Side-chain swaps in a minibinder against a DUF2846 protein

The binder covered a surface of loops and short stretches of strand on a DUF2846 domain-containing protein from Pseudomonadota. Much of that surface was hydrophobic, dotted with glycines and a few polar residues, including two lysines. The binder was a helical miniprotein of 94 residues. Every structure and binding effect described here was computed rather than measured.

Target sequence: MFKHFMMSAAALSFAILTGCASVPMESPEKDQAYKTFPAPPQDQAGLYIFRDSMLGGALKKTVKIDDEVIGETAANTYFYRLITPGKHTLATESEFSDNLIELDAIAGKNHYVRQSIKMGVFVGGAKLTEVSESEGQQAVAKTELAR

Starting binder: GFREMYNEVSGIFQQMIAAAQNGSLEAFVRLFEEYSRKFLEAMDTFEERDEKGELNQEQFAIFDEFNVLALQAVAIVAQVAAAVAEDAAENGNQ

Each variant was made from, and compared with, the best design so far, called the template.

The first variant swapped Asn67 to Tyr in the binder's third helix, and computed binding went up sharply. The starting design could not be placed reliably on the target, whereas Tyr67 lay against the target's Ala58, Leu59 and Met119. An aromatic ring plausibly covered this greasy patch better than a small amide. This variant became the template.

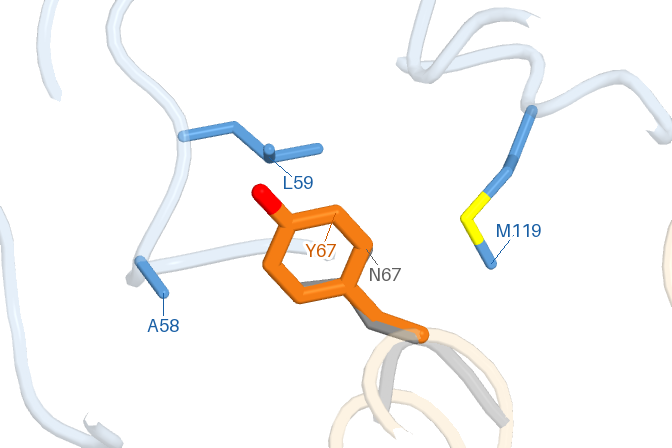
Asn67 to Tyr, with the old binder overlaid on the new pose, the old side chain gray, the new one orange, and target Ala58, Leu59 and Met119 blue. Here and below, any dashes link polar atoms that lie close in one sampled model; the description keeps to bonds found in a majority of the models.

Three swaps in the same helix followed: Tyr67 back to Asn, Ala70 to Arg and Leu71 to Gln. The variant came out ahead in the prediction. Ala70 had only grazed the target's Val121, but Arg70 lay along Met119, Val121 and Val123 and hydrogen-bonded to the backbone of Phe122. Arginine can suit such a loop, with a hydrocarbon stem for packing and a tip that donates hydrogen bonds. Asn67 kept only target Met119, and Gln71 gave up the leucine's contact with target Ile16. No swap could be credited alone, and all three entered the template.

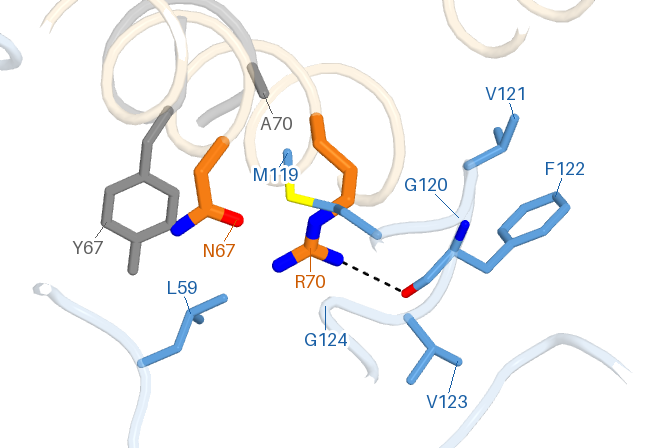
Ala70 to Arg and Tyr67 to Asn, beside target Leu59 and the stretch from Met119 to Gly124.

With Arg70 to Gln alone, computed binding went down. Glutamine still met the target's Met119 and Val121, but it lost Val123, and its hydrogen bond went to the backbone of Gly120 instead of Phe122. This suggested that arginine's longer reach, or its charged tip, mattered. Arg70 stayed.

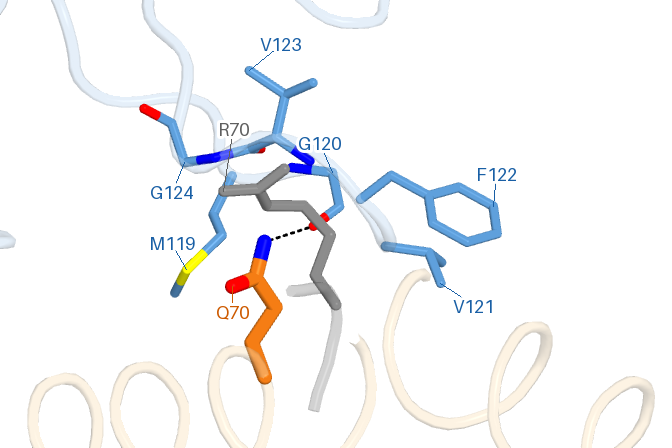
Arg70 to Gln, with target residues Met119 to Gly124.

Swapping Gln57 to Glu in the third helix left predicted binding about the same. Neither side chain held a lasting contact with the target, so the added charge presumably had little to act on. The template was kept.

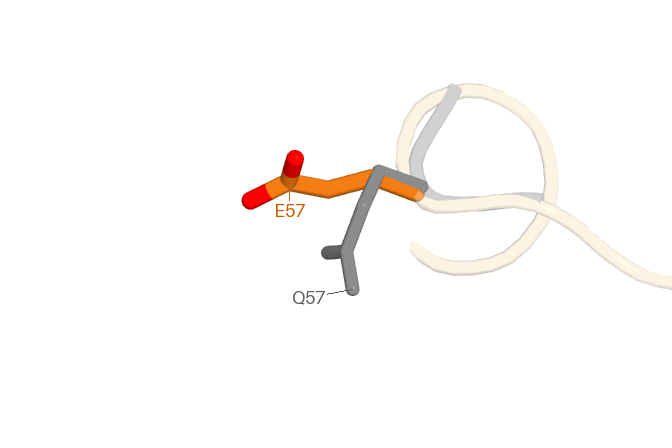
Gln57 to Glu, with the old binder overlaid on the new pose and no target residue near enough to draw.

The variant carrying Asp50 to Ala, in the second helix, was expected to be a weaker binder. Aspartate had hydrogen-bonded to the target's Ser53 and rested against its Leu55. Alanine's methyl group could not form that bond and only brushed the leucine, which probably accounted for the loss. Asp50 was retained.

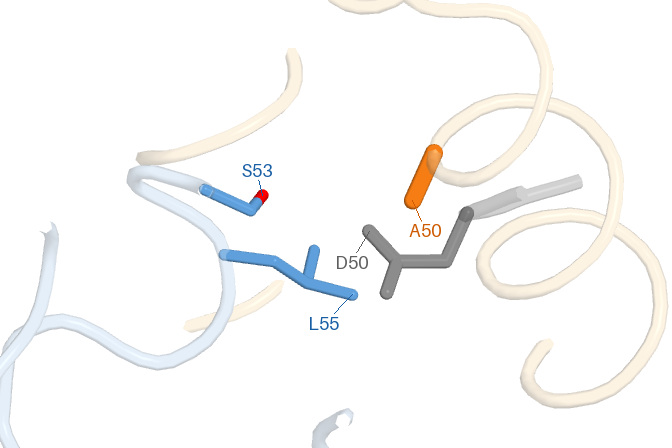
Asp50 to Ala, next to target Ser53 and Leu55.

Phe60 to Val, Val68 to Gln and Val74 to Gln, all in the third helix, together came out far behind in the prediction. Phe60 had covered the target's Met54 and Leu55, while valine reached only Met54. Gln68 lost a faint touch on target Ile16 and Thr18, and Gln74 merely skimmed target Phe122, where valine had sat snugly. New packing of binder Phe46 on target Leu55 and binder Asp50 on target Ser53 did not compensate. Thinner hydrophobic coverage was a likely cause, though the blame could not be divided, and none of the swaps was kept.

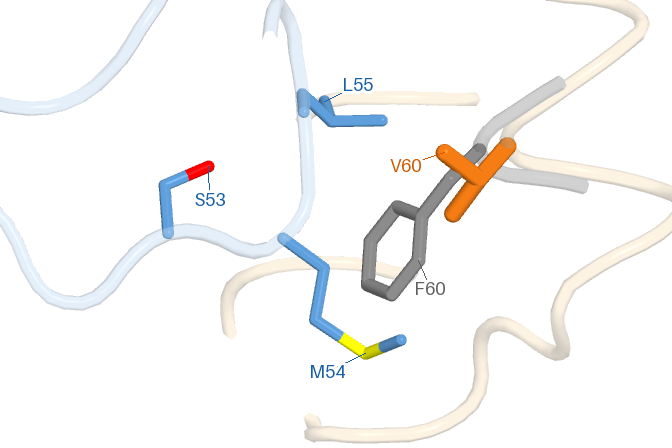
Phe60 to Val, with target Ser53, Met54 and Leu55.

Another variant combined Asn7 to Glu in the first helix with Gln57 to Ala and Phe60 to Tyr in the third, and it came out about level in the prediction. Binder positions 7 and 57 had no stable partner on the target before or after, and tyrosine covered target Met54 and Leu55 as phenylalanine had. The template stood.

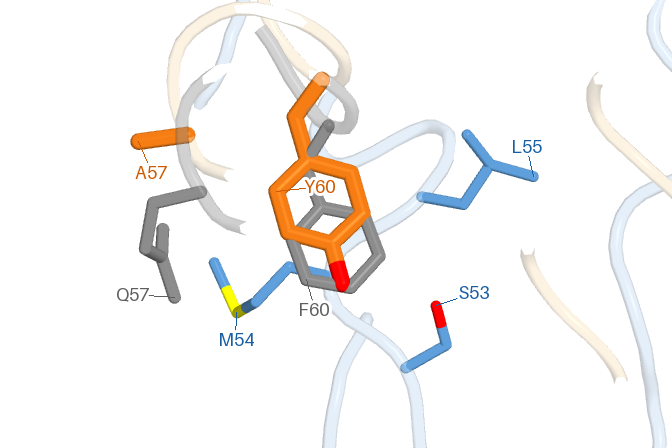
Phe60 to Tyr and Gln57 to Ala, with target Ser53, Met54 and Leu55.

When Ser36 to Val and Glu47 to Asn in the second helix were joined by Arg70 to Ala, computed binding went down steeply. The variant had no dependable placement, so only the old contacts could be read. Ser36 had grazed target Val121, Glu47 had leaned on target Lys118 and formed a salt bridge with Lys127, and Arg70 had spanned the target's hydrophobic loop. Losing both the acid and the long arginine may have loosened two attachments at once. The variant was set aside.

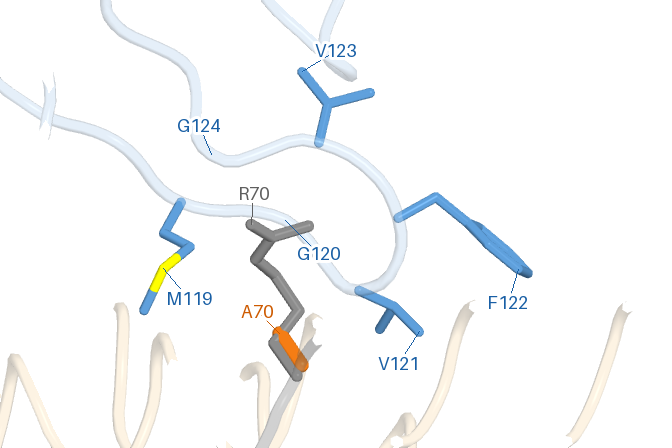
Arg70 to Ala, with the variant overlaid on the template's pose beside target Met119 to Gly124.

On its own, Phe60 to Tyr made little difference to computed binding. Either ring lay against the target's Met54 and Leu55, suggesting that the aromatic face did the work and the hydroxyl added little. Phe60 remained.

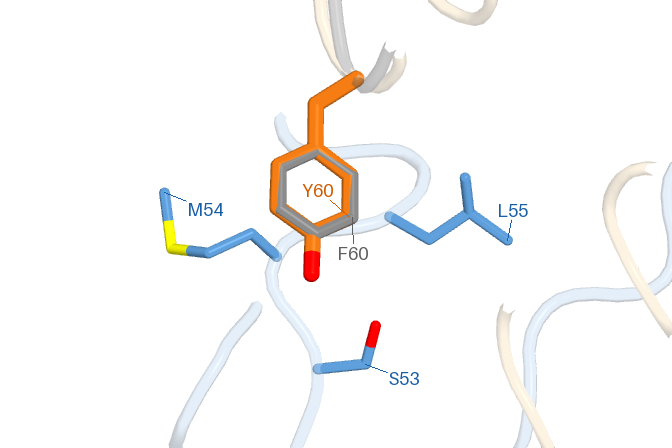
Phe60 to Tyr, with the old binder overlaid on the new pose near target Ser53, Met54 and Leu55.

Val68 to Leu finished roughly even with the template in the prediction. Valine had lightly touched the target's Ile16 and Thr18, and leucine touched Ala15 and Leu17 just as lightly. The position seemed peripheral, and the swap was not adopted.

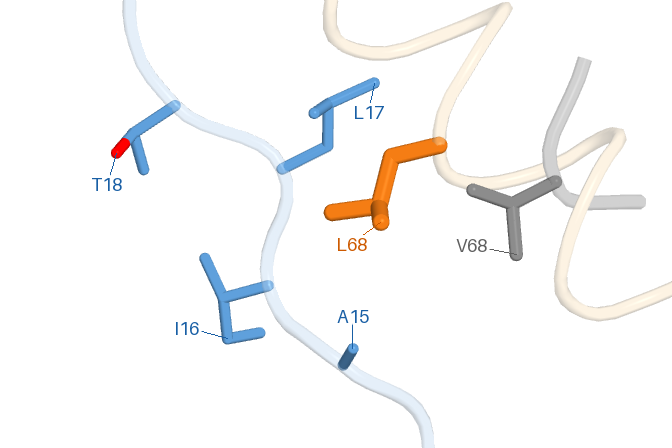
Val68 to Leu, alongside target Ala15, Ile16, Leu17 and Thr18.

A variant with Phe32 to Leu in the second helix, Leu55 to Phe in a binder loop and Arg70 to Lys was expected to be a much weaker binder. It could not be positioned with any certainty. In the template, Phe32 had pressed against target Val121 and Phe122, and the binder's Leu55 against the target's own Leu55. Each swap preserved hydrophobicity or charge, so shape may have mattered, as may lysine's more limited hydrogen bonding. Their effects could not be separated, and the template was unchanged.

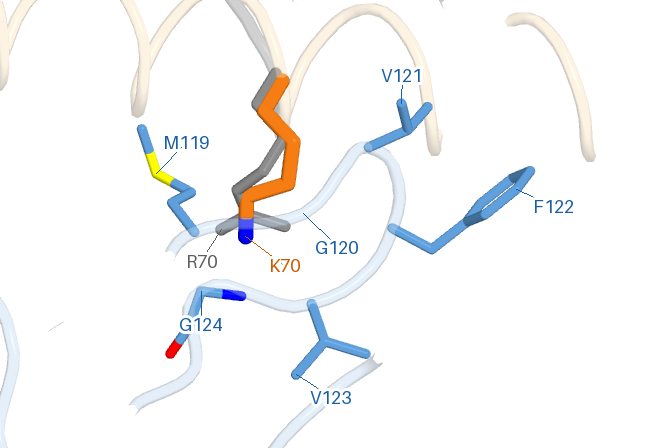
Arg70 to Lys, with the variant overlaid on the template's pose beside target Met119 to Gly124.

After Phe66 to Trp in the third helix, computed binding held about steady. Both rings only skimmed the target's Met119. Elsewhere, binder Ala20 and Gln71 gained hydrogen bonds to the backbone of target Met7 and Leu17, respectively, and binder Gln79 met target Leu12. The contacts did not explain why these additions brought no benefit. Phe66 stayed.

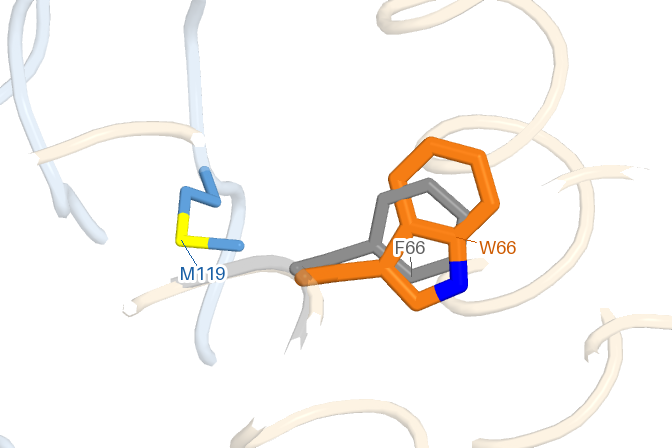
Phe66 to Trp near target Met119, with the old binder overlaid on the new pose.

Phe39 to Ile and Glu51 to Phe in the second helix, combined with Phe66 to Tyr, came out far behind in the prediction. No trustworthy arrangement of the complex emerged. Phe39 had lain across the target's Met119, Gly120 and Val121, and Glu51 had formed a salt bridge with its Lys127, while Phe66 had made only glancing contact. Isoleucine lacks a broad, flat face and phenylalanine has no charge to pair with lysine, so either could have contributed. None was carried forward.

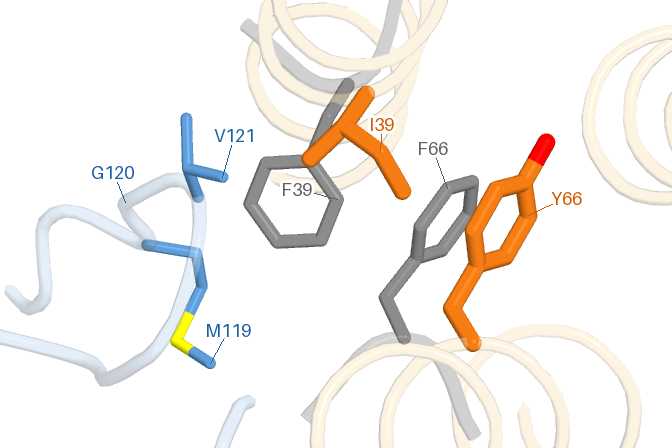
Phe39 to Ile and Phe66 to Tyr, with target Met119, Gly120 and Val121.

With Asp50 to Pro, computed binding went down. Proline lost the aspartate's contacts with target Ser53 and Leu55, while binder Glu47 left target Lys118 and binder Glu51 lost its salt bridge to Lys127. Binder Glu48 took up a hydrogen bond to Ser53, and binder Leu25 and Arg70 reached target Phe5 and Gly124, respectively, without making up the difference. Proline may have distorted the second helix, although the alanine variant suggested that losing aspartate was costly in itself. The template kept Asp50.

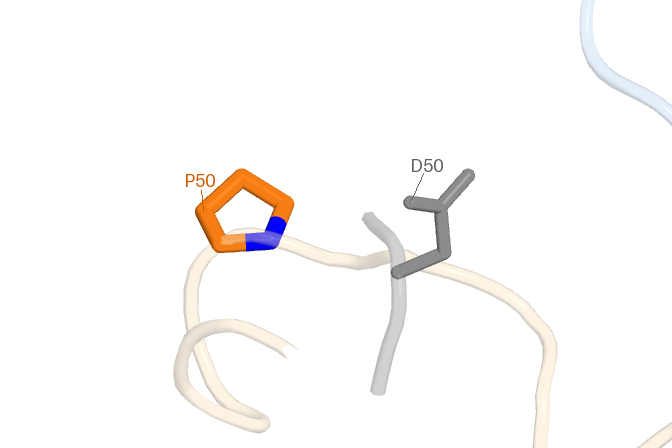
Asp50 to Pro, with the old binder overlaid on the new pose and no target residue within drawing range.

Ser36 to Lys, Glu47 to Pro and Phe60 to Leu gave a variant expected to be a far weaker binder. Its position on the target was unresolved. The swaps put a long, charged side chain where serine had grazed target Val121, replaced a partner of target Lys118 and Lys127 with a helix breaker, and removed the ring from target Met54 and Leu55. Any of these might have hurt, and the variant was dropped.

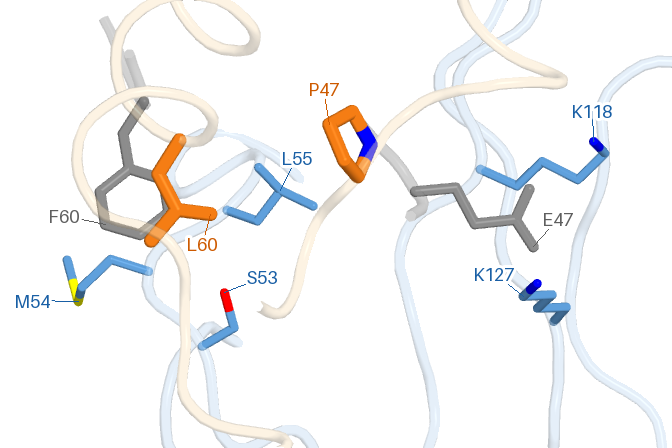
Phe60 to Leu and Glu47 to Pro, with target Ser53, Met54, Leu55, Lys118 and Lys127.

The best design overall was the second variant, which differed from the start only by Ala70 to Arg and Leu71 to Gln. It came out far ahead of the start in the prediction, with a confidently modelled interface.

Final binder: GFREMYNEVSGIFQQMIAAAQNGSLEAFVRLFEEYSRKFLEAMDTFEERDEKGELNQEQFAIFDEFNVLRQQAVAIVAQVAAAVAEDAAENGNQ

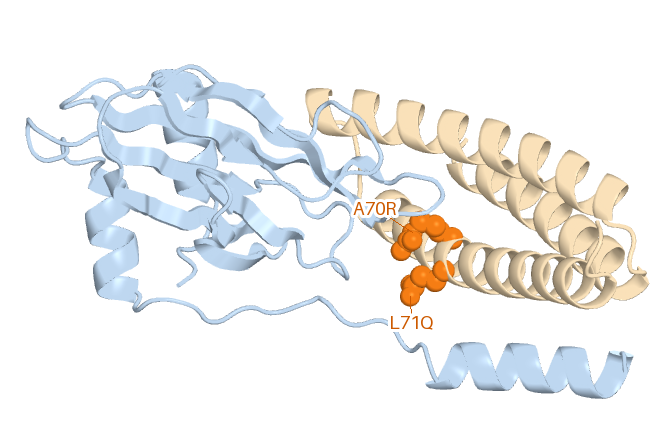
The whole final complex, with the target pale blue, the binder pale orange, and the swapped side chains Arg70 and Gln71 as orange spheres.

The predictions favored a binder that surrounded the target's Met119 to Val123 with hydrophobic side chains: rings at binder positions 32 and 39, along with Leu40, Met43 and Val74, though none of these was tested alone. Arginine at 70 added packing and a backbone hydrogen bond, and it outperformed glutamine. Tyrosine at 67 helped the starting design, but asparagine sufficed alongside Arg70 and Gln71. Around the target's Met54 and Leu55, the favored design placed its own Leu55, Phe63 and a ring at 60, where Phe and Tyr served about equally. Its acids met polar partners, Asp50 pairing with target Ser53, and Glu47 and Glu51 with target Lys127.

The predictions disfavored shortening Arg70, replacing Asp50 with alanine or proline, and combinations that shrank the interface rings or removed the salt bridges. The single swaps at binder positions 57, 66 and 68, which had little or no contact with the target, offered no computed gain.